Mutations of an antibody Fv directed at a Cro/CI family regulator

The target was a Cro/CI family transcriptional regulator from Enterococcus faecalis, or a domain of it: MESRLLFLRIKNNYTQSFVSNYIHCSQSAYSRYESGATMVPVDILVKLSLLYSTSVDYILCLTDNPECYTKLNCITISNRK

The starting Fv, with each chain numbered sequentially, was: VH: QVQLQESGPGLVKPSETLSLTCTVSGFSVSNTMNHWVRQAPGKGLEWLGVILGDGSPQYNTPFTSRLTISVDTSKNQFSLKLSSVTAADTAVYYCARTRNTALLHWGQGTLVTVSS VL: EIVLTQSPDFQSVTPKEKVTITCRASQSVNETLHWYQQKPDQSPKLLIKHASTLESGIPSRFSGSGSGTDFTLTINSLEAEDAATYYCQQGLNLPLTFGQGTKLEIK

Predicted starting complex, target first:
């Protein structure tokens, strides 16, 4: 399945280590998600949508709209530091 | 049935701007990462840059001052402009699309020669 | 920038023999290394993705291995149509980078 994970990480100046720590997985596991070598678990997709303040649909290239359509929920969750 | 096709002038004079268009069918340019790669005669592959579904470009460092990549979603096309060309810019130019981090679909390539 | 160095640059090979091509990265790319075949006057063709996964439609005589910095492309029983130039590419970070290429010819 095609994804925007590489683009989103580079656009935000994140390292793979940073993202993997955020989603609580190893860097090598995250690397396999980003490259498409391994399917991304749904719970990890939700965490990534919160990290990037966007929808799972945008991450999966199912829409070109980067806006989180549950914006109030996404904003509320991302403010829990 | 995914197809990419490069088009544009095959001959460009030194100091002028090289301009190419990639026409895409079988998918939307908005739903993928759209790359330009070139290959000088007898040389290896060189990544030039990418334009993403939101229209954001990223350029390889040596080209940041001369390279513009753009997208036209209404025509399902993306384009390359490389200014101030020299003989060193003579190459076959490919457009390609990413599947995640690999370049799965490639155009057939178009040779651009920079010569007086 | 991640530099990829392939070895050898050129190899002349007898049909049915095993061929090994290596790619070394200047820093770890995990498994985010891809292999392409390019025949004369053709576009590159993706052979192997993620170090070891064959792309759909690629013959099983092709295989890949490695992780981190050291990767290998293997052709277990070379066929005449395998005469081509082979490139590795890392997809971990932009800029995407390619190895310098390995040209295989048939004896």
């Amino acid at each position: 399945m095609e994804s925007r994970l590489l683009f989103l990480r580079i656009k935000n100046n994140y390292t793979q280590s940073f993202v993997s720590n955020y989603i609580h997985c190893s860097q090598s596991a995250y690397s396999r998600y980003e490259s498409g070598a391994t399917m991304v678990p749904v719970d990890i997709l939700v965490k990534l949508s919160l990290l990037y303040s966007t929808s799972v649909d945008y991450i999966l290239c199912l829409t070109d709209n980067p806006e989180c359509y549950t914006k109030l929920n996404c904003i509320t969750i991302s403010n829990r530091k | 049935q995914v197809q990419l096709q490069e088009s544009g002038p095959g001959l460009v004079k030194p100091s002028e701007t090289l301009s190419l268009t990639c026409t895409v069918s079988g998918f939307s340019v908005s739903n993928t990462m759209n790359h330009w790669v070139r290959q000088a005669p007898g040389k290896g592959l060189e990544w030039l840059g990418v334009i993403l579904g939101d229209g954001s470009p990223q350029y390889n460092t040596p080209f940041t001052s001369r390279l513009t990549i753009s997208v036209d979603t209404s025509k399902n096309q993306f384009s390359l402009k490389l200014s101030s060309v020299t003989a060193a810019d003579t190459a076959v130019y490919y457009c390609a699309r990413t599947r995640n981090t690999a370049l799965l679909h490639w155009g057939q390539g178009t040779l651009v020669t920079v010569s007086s | 920038e991640i530099v990829l160095t392939q070895s050898p640059d050129f190899q002349s090979v007898t049909p049915k023999e095993k061929v090994t091509i290596t790619c070394r990265a200047s820093q770890s790319v995990n498994e985010t290394l891809h292999w392409y075949q390019q025949k004369p006057d053709q576009s590159p063709k993706l052979l192997i993705k993620h170090a070891s996964t064959l792309e759909s439609g690629i013959p099983s005589r092709f295989s890949g291995s490695g992780s981190g910095t050291d990767f290998t492309l293997t052709i277990n029983s070379l066929e005449a149509e395998d005469a081509a130039t082979y490139y590795c590419q890392q997809g971990l970070n932009l800029p995407l980078t390619f190895g310098q290429g390995t040209k295989l010819e048939i004896k």

All structures and binding outcomes were predicted by computer rather than measured.

(1) The heavy-chain D54F and light-chain L92I mutant seemed, in prediction, to bind far less strongly than the starting design, which remained the incumbent. Heavy-chain Asp54 had grazed target Lys11 and Tyr58, while light-chain Leu92 had lain against target Gln16 and made a backbone hydrogen bond to target Arg9. The mutant could not be placed reliably, leaving the cause unknown.

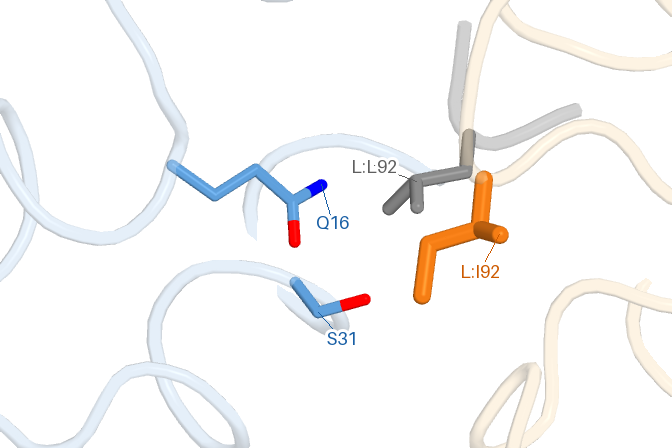
Light-chain L92I is shown near target Gln16 and Ser31, with the old side chain gray, the new one orange and target residues blue. These views use one predicted model apiece and draw its polar contacts as dashes; the text counts only contacts that most of the models share.

(2) Once heavy-chain S56F/R97Y was made, the binder was expected to grip more loosely than the incumbent. Ser56 had rested on target Phe7, and Arg97 had formed a salt bridge with target Glu2. Tyrosine cannot supply that charge, but no dependable structure emerged to test this explanation.

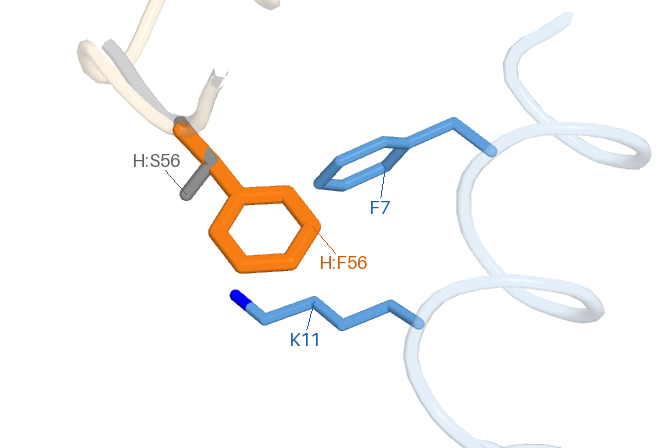
Heavy-chain S56F is laid onto the earlier pose, beside target Phe7 and Lys11.

(3) The heavy-chain Q58F and light-chain L92A mutant was predicted to associate far more readily, and became the incumbent. Where Gln58 had only brushed target Ile10, Phe58 packed against target Phe7, Ile10 and Lys11. Light-chain Ala92 left target Gln16 but kept its backbone bond to target Arg9. Heavy-chain Met33, Val50 and Asp54 gained packing on target Arg4, Phe7 and Tyr58, respectively. Burial of nonpolar surface plausibly helped, although neither mutation was tested alone.

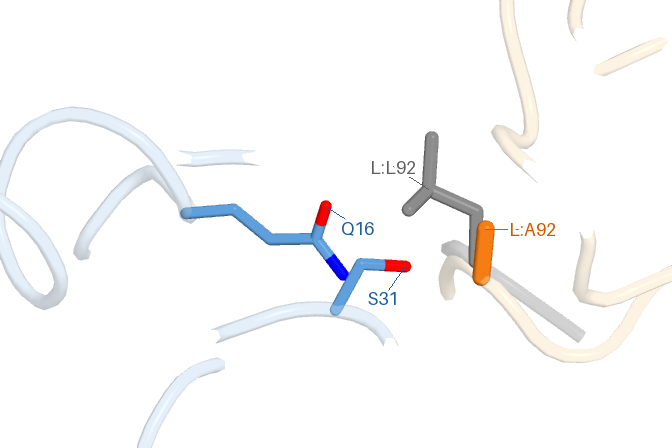
Light-chain L92A is shown with target Gln16 and Ser31.

(4) Relative to the new incumbent, heavy-chain F58Y with light-chain N93Q was predicted to bind far worse. Tyrosine added a hydroxyl to the ring that had covered target Phe7, Ile10 and Lys11, and glutamine lengthened a side chain bordering target Leu6, Arg9 and Ile10. Without a credible pose, neither could be singled out.

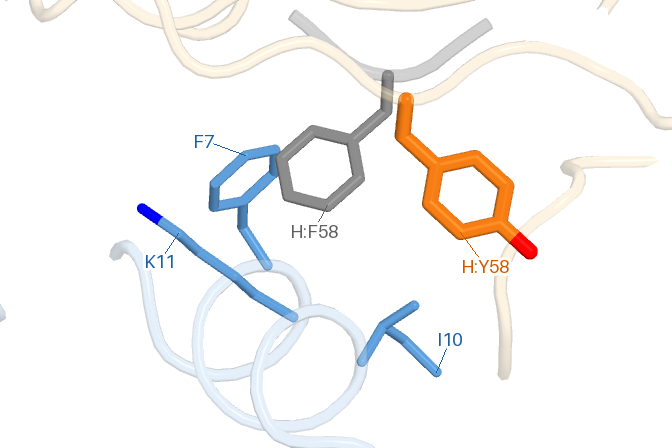
Heavy-chain F58Y is shown with target Phe7, Ile10 and Lys11.

(5) In the heavy-chain V50I/F58R/T101S mutant, the modelled hold was much weaker. The pose shifted: Ile50 and Arg58 lacked their predecessors' packing on target Phe7, and Ser101 no longer lay against target Ser35. Arg58 instead hydrogen-bonded to target Asn13 and the backbone of target Ile10 and Lys11. These polar contacts apparently could not replace the nonpolar ones.

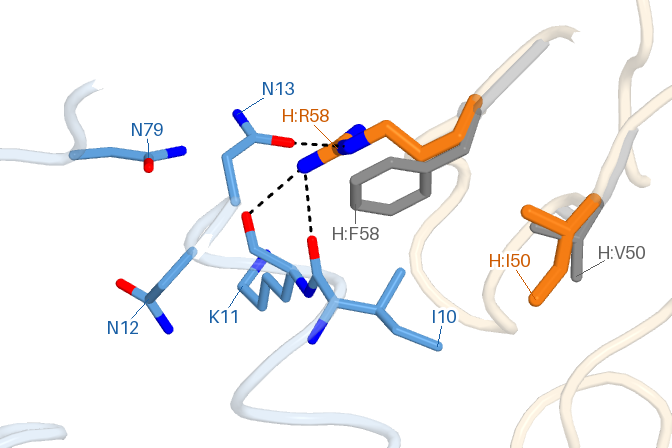
Heavy-chain V50I/F58R is shown with target Ile10, Lys11, Asn12, Asn13 and Asn79, the old binder laid onto the new pose.

(6) Heavy-chain T101Q with light-chain N30L/L96A appeared, by computation, to bind far less strongly than the incumbent. Light-chain Asn30 had hydrogen-bonded to target Gln27, which a leucine side chain cannot do. Heavy-chain Thr101 had rested on target Ser35, and light-chain Leu96 had lacked steady contact. The mutant's placement was too uncertain to interpret.

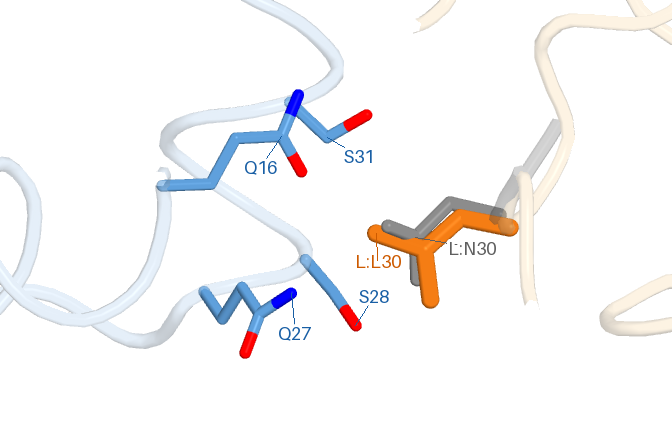
Light-chain N30L is shown with target Gln16, Gln27, Ser28 and Ser31.

(7) With heavy-chain N31L/D54Y/N100R in place, the predicted grip was far looser. Leu31 reached target Thr63 and Asp64, and Arg100 bonded to the backbone of target Met1 and Tyr33. However, heavy-chain Tyr54 lacked the aspartate's hydrogen bond to target Tyr58, and heavy-chain Val50 and Phe58 came off target Phe7. The losses presumably outweighed the gains.

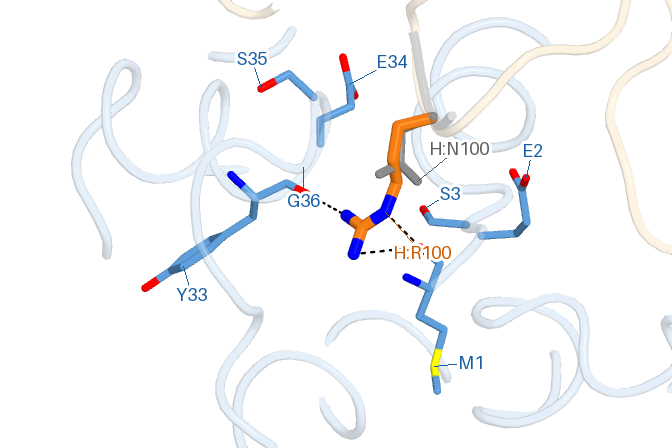
Heavy-chain N100R is shown with target Met1 to Ser3 and Tyr33 to Gly36.

(8) The heavy-chain T98Y and light-chain N30T mutant was computed to associate much less readily. Tyr98 made only glancing contacts, and Thr30 hydrogen-bonded to target Ser31 in place of Gln27. Although heavy-chain Ser56 gained packing on target Phe7, heavy-chain Val50 and Phe58 again lost theirs, a possible cause.

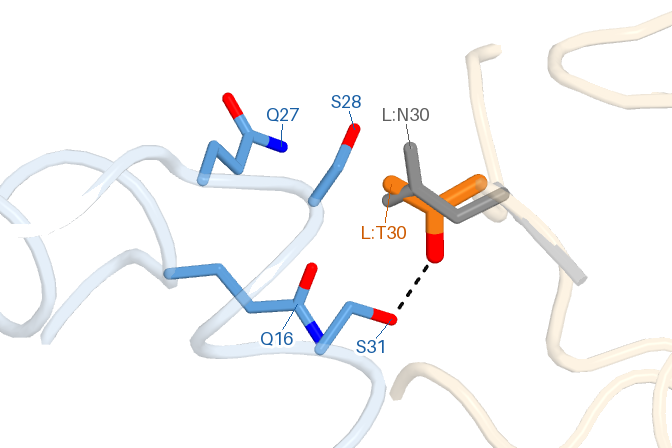
Light-chain N30T is shown with target Gln16, Gln27, Ser28 and Ser31.

(9) Compared with the incumbent, heavy-chain D54I/T101Y was expected to bind worse. Ile54 stayed against target Asp64, but its nonpolar side chain could not hydrogen-bond to target Tyr58. Tyr101 met target Leu6 rather than Ser35, and heavy-chain Met33 lost its packing on target Phe7. Any of these changes may have contributed.

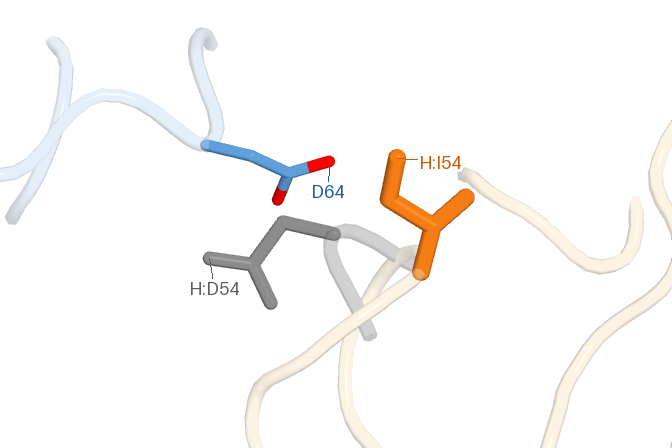
Heavy-chain D54I is shown with target Asp64, the old binder laid onto the new pose.

(10) In the heavy-chain T32R and light-chain N30R mutant, the predicted hold was far weaker. Heavy-chain Arg32 scarcely reached the target, whereas light-chain Arg30 kept the bond to target Gln27 and added one to target Ser28. This local gain coincided with heavy-chain Val50 and Phe58 leaving target Phe7, which probably mattered more.

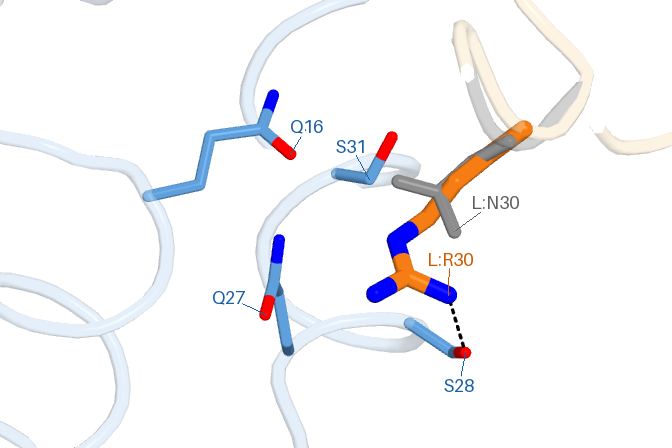
Light-chain N30R is shown with target Gln16, Gln27, Ser28 and Ser31.

(11) The heavy-chain D54F/N100T mutant seemed, as modelled, to bind much less strongly than the incumbent. Asp54 had hydrogen-bonded to target Tyr58, and Asn100 had lain against target Ser35 and Gly36. Phenylalanine lacks the carboxylate for that bond, although no trustworthy pose showed what followed.

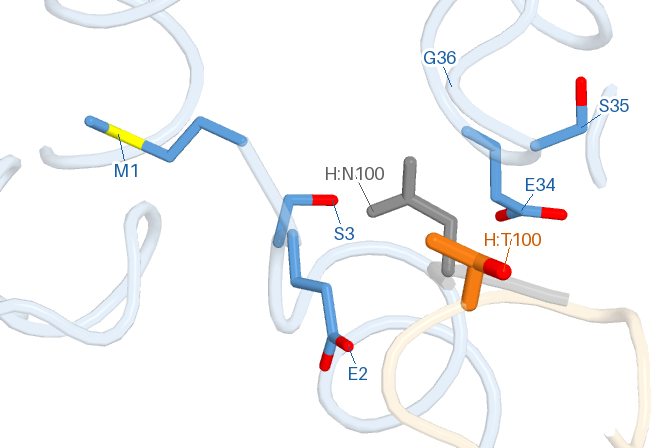
Heavy-chain N100T is shown with target Met1 to Ser3 and Glu34 to Gly36.

(12) Once heavy-chain D54H and light-chain E31S were introduced, the binder was predicted to grip far more loosely. His54 lost the bond to target Tyr58, and light-chain Ser31 only skimmed target Arg32, with which the glutamate had formed a salt bridge. Removing either carboxylate, or both, could have been responsible.

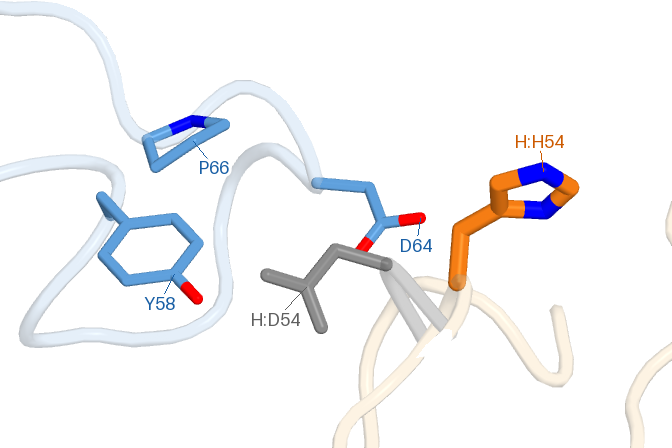
Heavy-chain D54H is shown with target Tyr58, Asp64 and Pro66.

(13) The heavy-chain P57Q/T98S/A102K mutant was expected to associate more readily, and all three mutations were carried forward. Gln57, like the proline, had no steady contact, Ser98 still grazed target Glu2, and Lys102 just reached target Ser35. Heavy-chain Asn100 gained a hydrogen bond to target Ser3, but the mutated residues' own contacts did not explain the improvement.

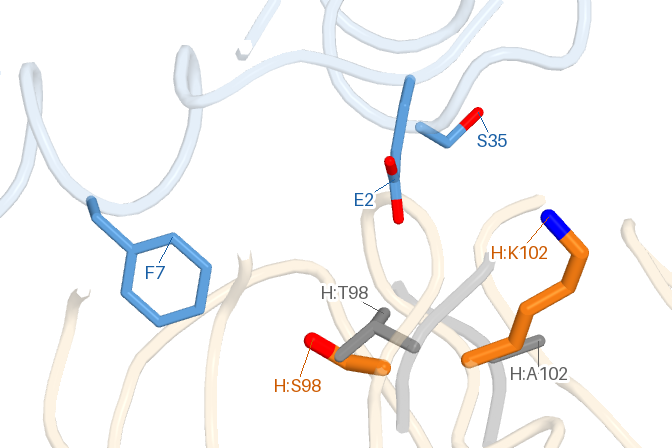
Heavy-chain T98S/A102K is shown with target Glu2, Phe7 and Ser35.

(14) Relative to that incumbent, heavy-chain F58W/S98M was predicted to bind better, and replaced it. Trp58 set a larger ring system against target Phe7, Ile10 and Lys11, while Met98 packed against target Phe7, as the serine had not. Fuller enclosure of that ring may have outweighed the loss of heavy-chain Arg97's salt bridge to target Glu2 and heavy-chain Asn100's contacts with target Ser3 and Ser35. The two mutations' contributions were not separated.

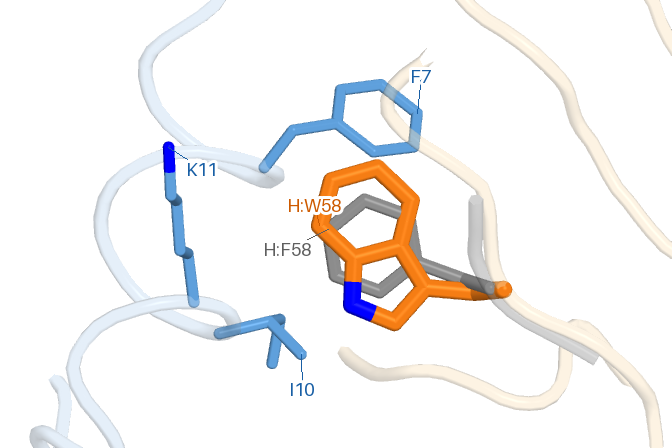
Heavy-chain F58W is shown with target Phe7, Ile10 and Lys11.

(15) In the heavy-chain D54E and light-chain E31D mutant, the computed hold was essentially unchanged, and the incumbent was retained. Glu54 preserved the hydrogen bond to target Tyr58 and added packing on target Pro66, while Asp31 preserved the salt bridge to target Arg32. At both positions, the carboxylate appeared to matter more than side-chain length.

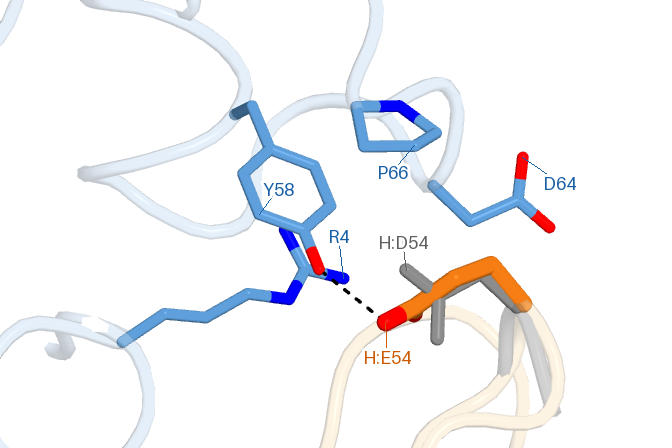
Heavy-chain D54E is shown with target Arg4, Tyr58, Asp64 and Pro66.

(16) Heavy-chain S56R with light-chain E31V appeared, in prediction, to bind far less strongly. Arg56 hydrogen-bonded to target Tyr58 but brought a positive charge close to target Lys11, which the serine had merely brushed. Val31 touched target Arg32 without pairing with its charge. Repulsion and the lost salt bridge were both plausible causes.

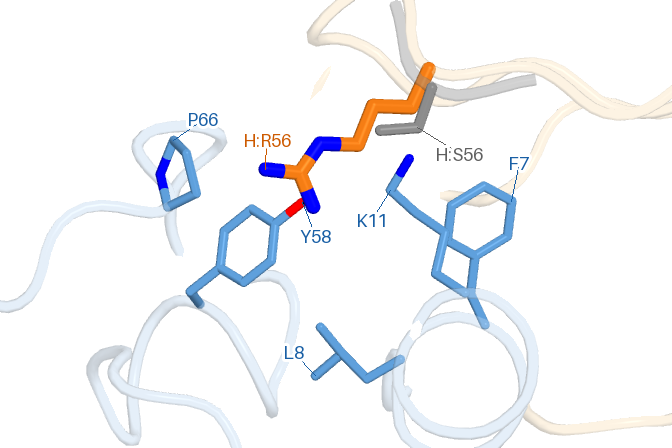
Heavy-chain S56R is shown with target Phe7, Leu8, Lys11, Tyr58 and Pro66.

(17) After heavy-chain S30R and light-chain G91R/N93G were made, the expected grip was far looser than the incumbent's. Heavy-chain Ser30 had bonded through its backbone to target Arg4 and rested on target Asp64, and both light-chain residues had bordered target Leu6. Two bulky arginines may have crowded the interface, but no reliable structure confirmed this.

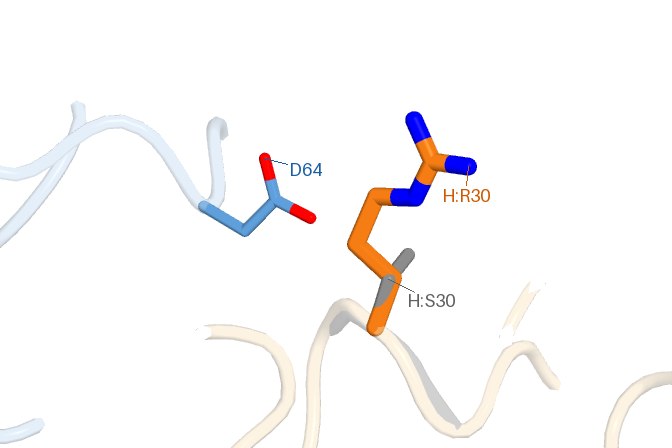
Heavy-chain S30R is laid onto the earlier pose, beside target Asp64.

The best design overall was mutant 14, which carried heavy-chain P57Q/Q58W/T98M/A102K and light-chain L92A and was predicted to bind far better than the starting Fv, through a confidently modelled interface.

Its sequence was: VH: QVQLQESGPGLVKPSETLSLTCTVSGFSVSNTMNHWVRQAPGKGLEWLGVILGDGSQWYNTPFTSRLTISVDTSKNQFSLKLSSVTAADTAVYYCARMRNTKLLHWGQGTLVTVSS VL: EIVLTQSPDFQSVTPKEKVTITCRASQSVNETLHWYQQKPDQSPKLLIKHASTLESGIPSRFSGSGSGTDFTLTINSLEAEDAATYYCQQGANLPLTFGQGTKLEIK

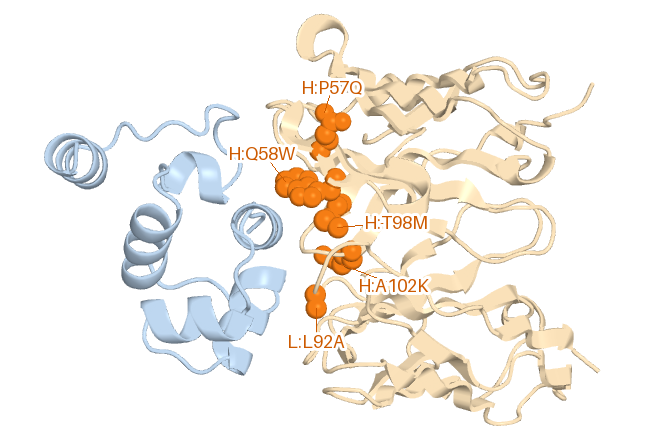
The whole final complex is shown with the target pale blue, the binder pale orange and the side chains that differ from the start as orange spheres.

The predictions favored a binder that enclosed target Phe7 and neighboring Ile10 in nonpolar side chains. Heavy-chain Met33, Val50, Leu52 and Met98 and light-chain Leu94 served this role, together with tryptophan or phenylalanine at heavy-chain 58. Around this core they favored an acidic residue, of either length, at heavy-chain 54 for target Tyr58 and at light-chain 31 for target Arg32. Asparagine was preferred at light-chain 30, facing target Gln27 and Ser31, and at heavy-chain 100, facing target Glu2 and Gly36. Alanine sufficed at light-chain 92, whose backbone supplied the bond to target Arg9.

The predictions disfavored removing either carboxylate, placing arginine near target Lys11, and gaining peripheral contacts at the expense of packing on target Phe7. An aromatic ring at heavy-chain 58 was no guarantee, since the mutant carrying tyrosine there fared poorly. Because every mutant combined several mutations, these preferences remained inferences from recurring patterns.